The target was a glyoxalase from the Terrabacteria group, possibly a single domain of the protein.

Target sequence: MNPQLNAIGLVTTDLAASLSFYRLLGLDIPADAEDYPHVEATAGGIRVMWDTVEVVESFSGKWTPPTGSHRVALAFDCGTAAQVDAAWARFVAAGHGGTAPFDAPWGQRYASLVDPDGNAVDLFAPLPG

Starting minibinder sequence: GVSARREGGKVVVKIDEVVKVKNKGKEKSSTINLDLEFPESEYSLDDTLYEITQILLKIAEEFVKEMGNKKEVEKEVRKVIAKVIDALDELQ

A model of the two together, with the target as the first chain:
């Protein structure tokens, strides 16, 4: 049996800001999650884990923030093109502006966001028709 | 204030808000005064939110030109967008 992708781990310097961002995506993050230095929630059958820098350093040595362009993006299927647009508007209102939604040449309504730690997060849905 | 209601097969959104910022120690203000209608046959509530958000972002660009203080203008306009979201959510 091959290994299966099970979890994505995020290291954050501002846990409250990161959790607030991901709650807008509908992840079921407990209301008191900010009280803990390690948080988990499920998105589409995948565990998403947040660890503070302090937790990471407790078992992995010194952590240094990454620099440069992102190499990974988390892409969220919003269901419909209109749902991409409405989700984007909710992120704009929360101060998480990014590229406005557009009709991508690969057949998707598409919008790009950046989470509070600089990670790429994309919203998409199939275009109608 | 911001209000939204259904009337005659349309979603009607009214926005009457004052945006105030300080620039070089002086208070400046401009008004957002919009009365918008979105036929339900053509616009979902999600479509309506998107259209209004685009309008308000354009207004924010104009307010920055008029009043300066881009960061505070954008913050104040985001509060208006949040009120639109709340008003539309009450219709669902």
């Amino acid at each position: 049996m091959n290994p299966q992708l099970n979890a994505i781990g995020l290291v954050t310097t501002d846990l409250a800001a990161s959790l607030s961002f991901y709650r807008l995506l509908g992840l079921d993050i407990p209301a008191d999650a900010e009280d803990y230095p390690h948080v988990e929630a499920t998105a589409g059958g995948i565990r998403v884990m947040w660890d503070t820098v302090e937790v990471v350093e407790s078992f992995s040595g010194k952590w240094t923030p990454p620099t440069g362009s992102h190499r990974v993006a988390l892409a969220f299927d919003c269901g419909t093109a209109a749902q991409v647009d409405a989700a984007w508007a909710r992120f704009v209102a929360a101060g998480h502006g990014g590229t406005a939604p557009f009709d991508a040449p690969w057949g998707q309504r598409y919008a790009s966001l950046v989470d509070p730690d600089g990670n790429a997060v994309d919203l998409f849905a199939p275009l109608p028709g | 204030g911001v209000s939204a209601r259904r009337e005659g097969g349309k979603v009607v959104v009214k926005i009457d808000e004052v945006v105030k910022v300080k620039n070089k120690g002086k208070e400046k203000s401009s008004t957002i005064n919009l009365d918008l209608e979105f036929p339900e046959s053509e616009y979902s509530l999600d479509d309506t939110l998107y259209e209004i958000t685009q309008i308000l972002l354009k207004i924010a660009e104009e307010f920055v030109k008029e009043m300066g203080n881009k960061k505070e203008v954008e913050k104040e306009v985001r509060k208006v967008i949040a009120k639109v979201i709340d008003a539309l959510d009450e219709l669902q």

All structures and effects on binding described here were computed predictions, and none was measured.

## Trial 1

D46->P + D47->L ranked far lower than the parent sequence. On the binder's first helix, D46 had packed against target A82 and A86, while D47 only grazed A82. The variant could not be placed confidently. The loss of two negative charges or proline's rigid backbone may have been responsible.

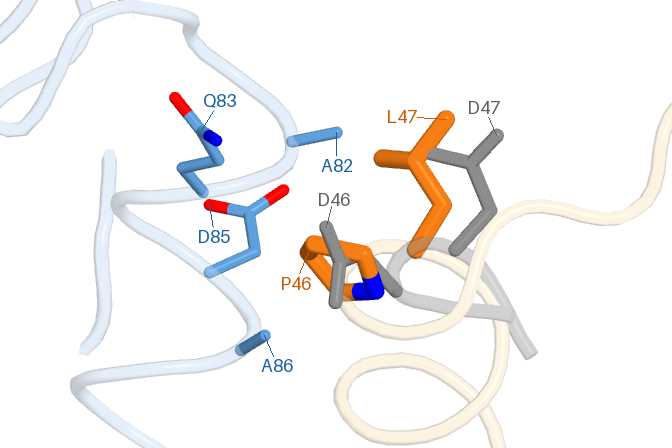
D46->P + D47->L laid onto the parent's pose near target A82, Q83, D85 and A86, with old side chains gray, new ones orange and target residues blue. These views use one predicted model apiece and draw its polar contacts as dashes; the description keeps to bonds found in a majority of the models.

## Trial 2

T48->V + Q54->K was predicted to bind more tightly and became the parent sequence. Both edits lay in the first helix. Position 48 had no steady target contact before or after, and K54 gave up the packing that Q54 had made against target W88. The contacts therefore did not explain the gain, and neither edit could be credited alone.

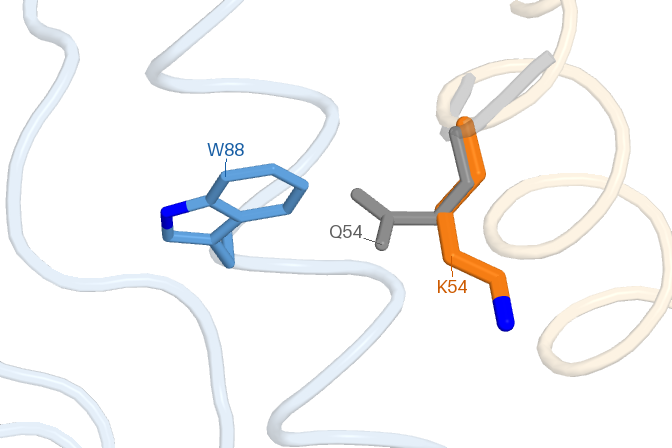
Q54->K beside target W88.

## Trial 3

L49->M + Y50->H was predicted to be very harmful. Binder L49 had rested on target A86 and A89, while Y50 had packed against D85, W88 and P101 and hydrogen-bonded to R109. No reliable pose remained. Histidine may have been too short to replace tyrosine, although the more flexible methionine could also have contributed.

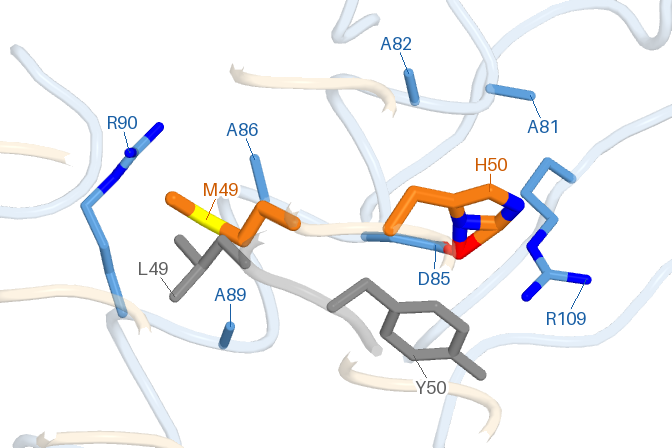
Y50->H + L49->M among target A82, D85, A86, A89, R90 and R109.

## Trial 4

K26->E ranked higher and was carried forward in the parent sequence. This position, on the binder's third strand, made no lasting target contact as either lysine or glutamate. The charge reversal may have acted through the binder's fold or overall charge, but the contacts offered no explanation.

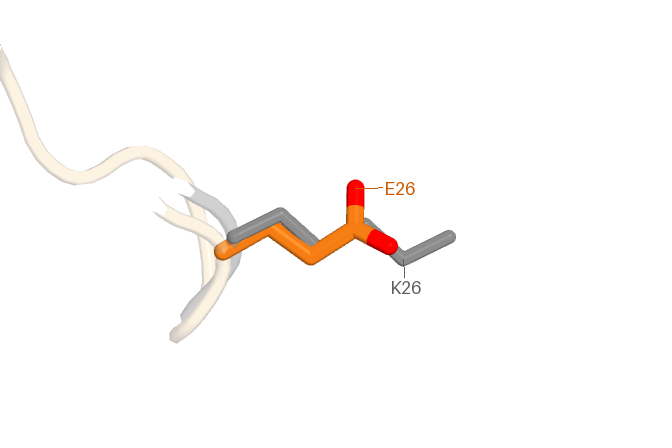
K26->E, with no target residue close enough to be drawn.

## Trial 5

With T53->N + A82->V, predicted binding was much weaker. T53 in the binder's first helix had packed on target A89, and the binder's own A82, in the second helix, had lightly touched target A93. The variant's placement was uncertain. Asparagine may have been too polar for the alanine surface, or valine too bulky for its site.

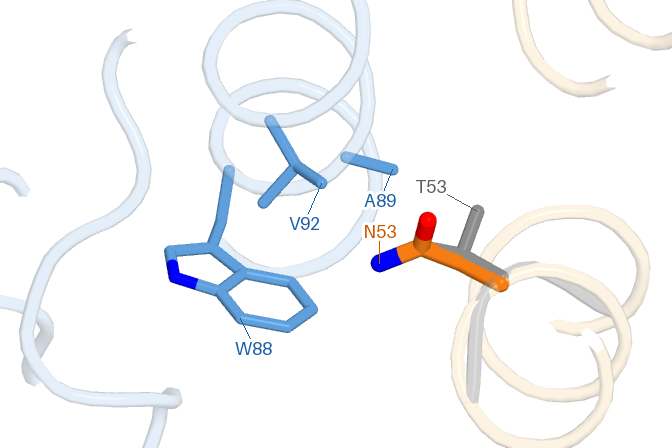
T53->N laid onto the parent's pose near target W88, A89 and V92.

## Trial 6

Y50->V + D89->E ranked far below the parent sequence, and no dependable complex emerged. Valine lacked both the ring that had packed on target D85, W88 and P101 and the hydroxyl for bonding to R109. Binder D89 had formed a salt bridge with target R90, and glutamate kept the charge but lengthened its reach. The tyrosine seemed the likelier loss, though the edits were not separated.

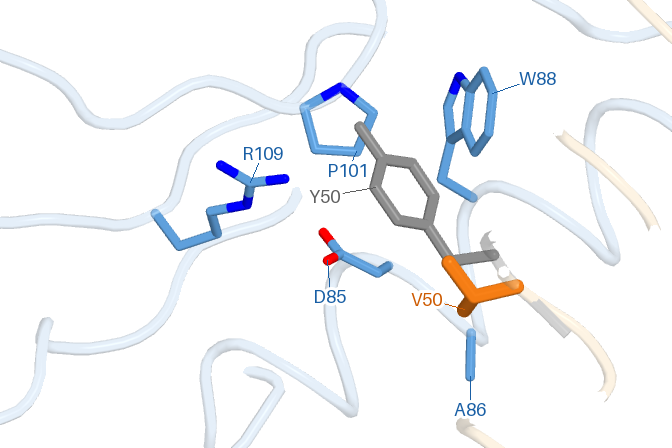
Y50->V near target D85, A86, W88, P101 and R109.

## Trial 7

The pair S44->H + L49->W was predicted to weaken binding greatly. S44, in a binder loop, had only brushed target A82, whereas L49 had sat against A86 and A89. The binding position became unclear, perhaps because tryptophan did not fit where leucine had lain close to the target helix.

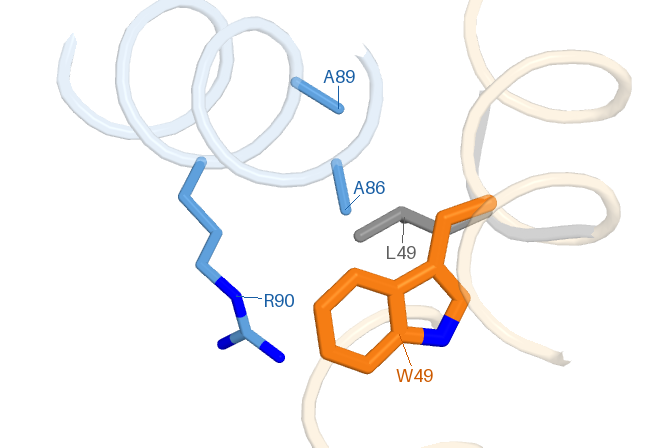
L49->W laid onto the parent's pose near target A86, A89 and R90.

## Trial 8

R78->K ranked far lower. From the binder's second helix, R78 had packed against target A93 and G95, where the target helix gave way to a loop. Lysine retained the positive charge but yielded no trustworthy pose, suggesting that arginine's length or flat guanidinium group mattered.

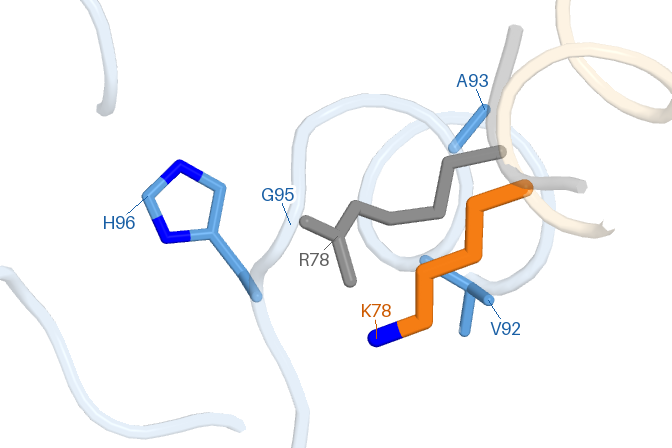
R78->K near target V92, A93, G95 and H96.

## Trial 9

D46->Q + L57->V was predicted to do substantial harm. These residues lay toward opposite ends of the binder's first helix, D46 against target A82 and A86 and L57 against W88 and V92. The variant was not docked with confidence. Either the lost charge or valine's shorter hydrophobic reach could have accounted for this.

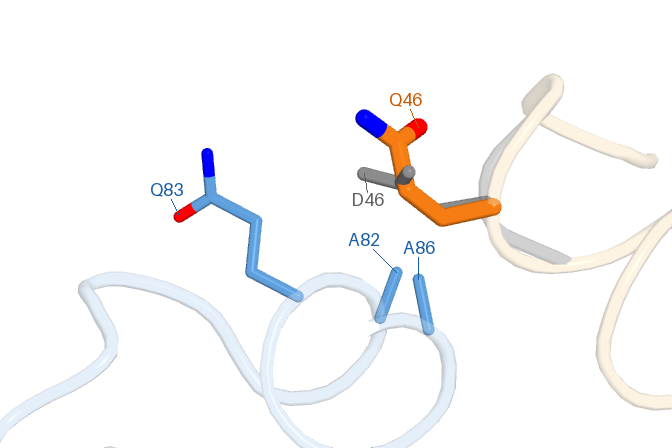
D46->Q laid onto the parent's pose near target A82, Q83 and A86.

## Trial 10

Much weaker binding was predicted for I85->L + D89->F. Both second-helix residues had engaged target R90, I85 by packing and D89 through a salt bridge. Leucine altered the side chain's shape and phenylalanine removed the negative charge, so R90 plausibly lost a matched pair of partners. No firm pose was found.

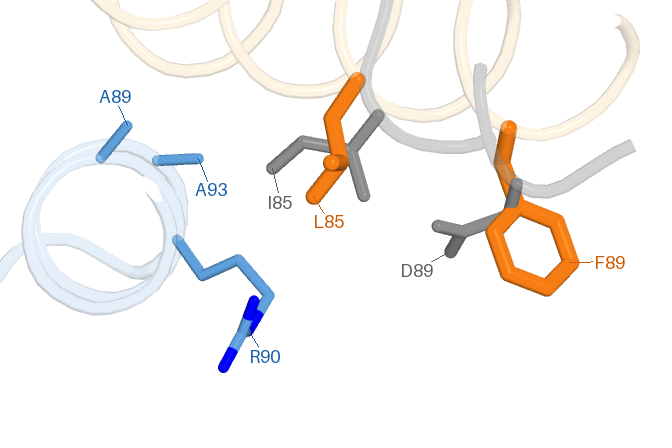
I85->L + D89->F near target A89, R90 and A93.

## Trial 11

L57->I ranked lower than the parent sequence. Isoleucine still packed on target W88 and V92, and binder T53 gained a contact with W88, so no lost contact explained the decline. Branching nearer the backbone may have suited the helix or this hydrophobic patch less well.

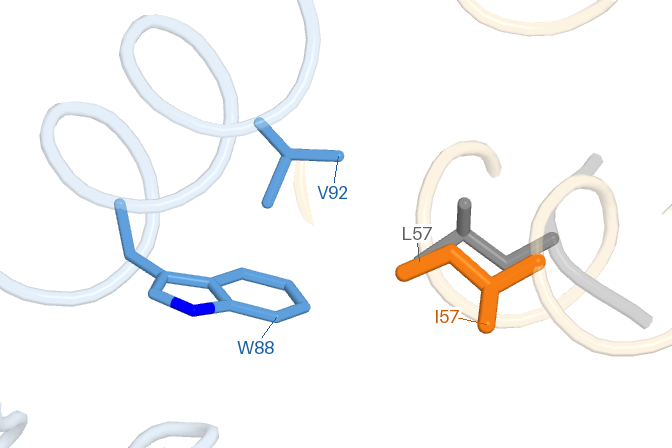
L57->I against target W88 and V92.

## Trial 12

L49->F + L57->G was predicted to bind far more weakly, and its pose was unresolved. Phenylalanine added bulk where binder L49 had met target A86 and A89. Glycine removed the side chain that had covered W88 and V92 and may also have loosened the helix. Either edit could have been sufficient.

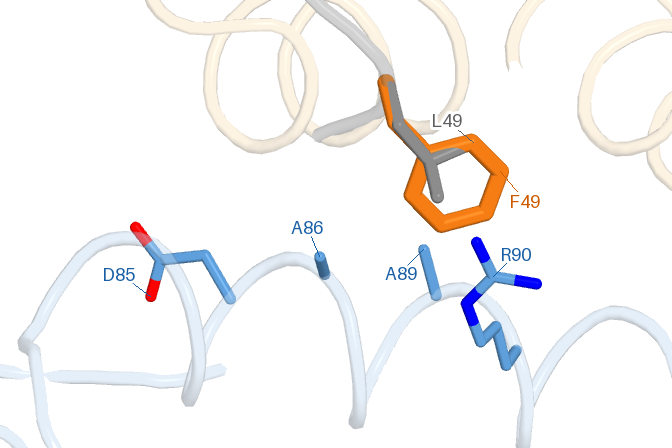
L49->F laid onto the parent's pose near target D85, A86, A89 and R90.

## Trial 13

L57->E ranked much lower. The binder adopted a different pose, in which position 57 no longer packed on target W88 and V92. Instead, E57 formed a salt bridge with target R109 while lying close to the like charge of D85. The hydrophobic patch probably disfavored a carboxylate, and the new ion pair did not compensate.

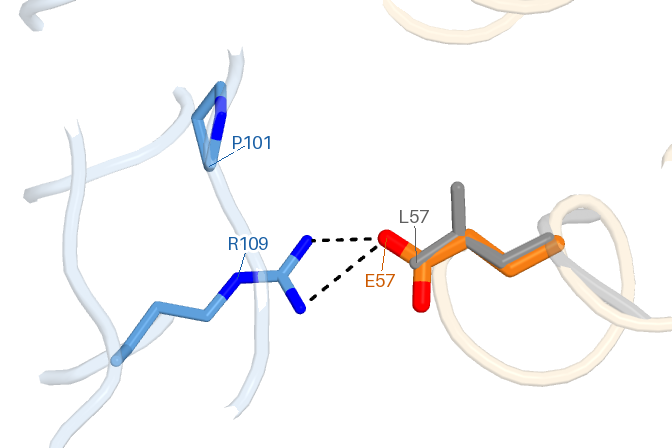
L57->E near target P101 and R109, with the old binder laid onto the new pose.

## Trial 14

R78->M was predicted to be strongly detrimental to binding. Methionine offered a long, nonpolar chain where binder R78 had contacted target A93 and G95, yet the complex was poorly defined. Together with the lysine result, this suggested that neither charge nor a flexible chain alone could replace arginine.

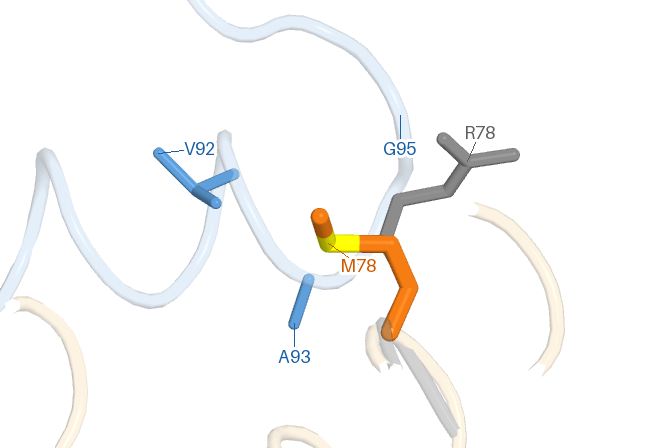
R78->M laid onto the parent's pose near target V92, A93 and G95.

## Trial 15

D46->N ranked far lower. Asparagine preserved the packing on target A82 and A86, and binder T53 added a contact with W88, so the contacts did not account for the drop. Because the two side chains were similar in size, the result pointed to the negative charge, which all three replacements at this position removed. It may have stabilized the start of the binder's helix.

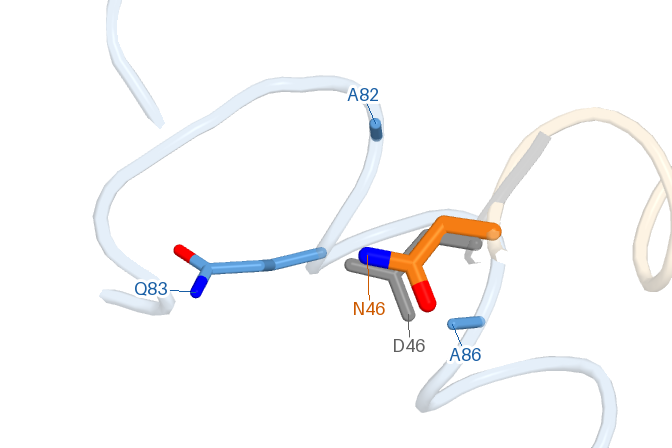
D46->N beside target A82, Q83 and A86.

## Trial 16

For D47->E + Y50->M, the prediction was much weaker binding, with no credible pose. Binder D47 had made only marginal contact with target A82, and glutamate conserved its charge. Methionine could not reproduce Y50's aromatic packing on target D85, W88 and P101 or its hydrogen bond to R109, making it the more probable cause.

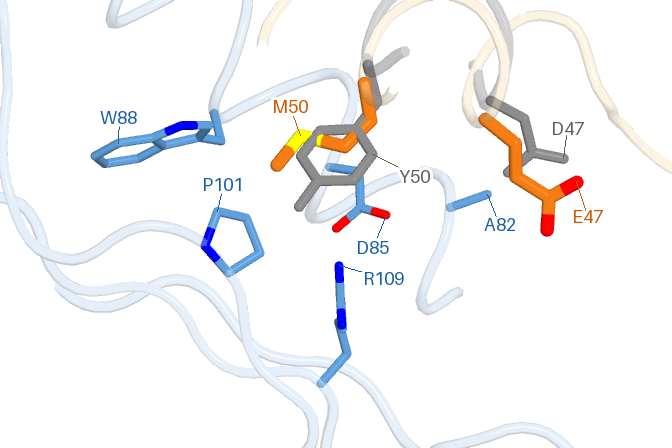
Y50->M + D47->E near target A82, D85, W88, P101 and R109.

## Final design and target preferences

The best design was the parent sequence established in trial 4, carrying K26->E + T48->V + Q54->K. It ranked far higher than the starting design, and its interface was predicted with confidence.

Final sequence: GVSARREGGKVVVKIDEVVKVKNKGEEKSSTINLDLEFPESEYSLDDVLYEITKILLKIAEEFVKEMGNKKEVEKEVRKVIAKVIDALDELQ

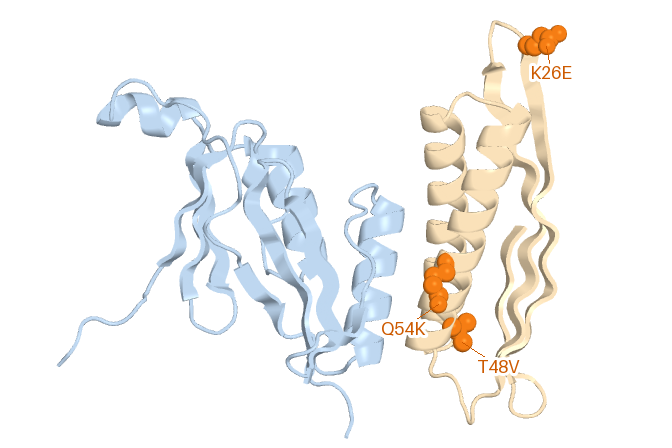
The final complex, with the target pale blue, the binder pale orange and side chains that differ from the start as orange spheres.

The predictions favored two binder helices laid against the alanine-rich target helix running from A82 to A93. On the first binder helix, they favored aspartate at 46 against target A82 and A86, leucine at 49 over A86 and A89, and threonine at 53 on A89. Tyrosine at 50 combined packing on target D85, W88 and P101 with a hydrogen bond to R109, and leucine at 57 covered W88 and V92. On the second helix, the preferred arrangement placed arginine at 78 against target A93 and G95, with isoleucine at 85 and aspartate at 89 engaging R90. Binder I81 also packed on A93 but was never varied.

Single edits argued against neutralizing D46, replacing R78 with lysine or methionine, and placing isoleucine or especially glutamate at 57. Paired edits suggested, less directly, avoiding aromatic bulk at 49, losing the tyrosine at 50, or disturbing positions 53, 85 and 89. Even conservative replacements at the interface ranked lower, and the predicted gains came only from edits whose new side chains made no steady contact with the target.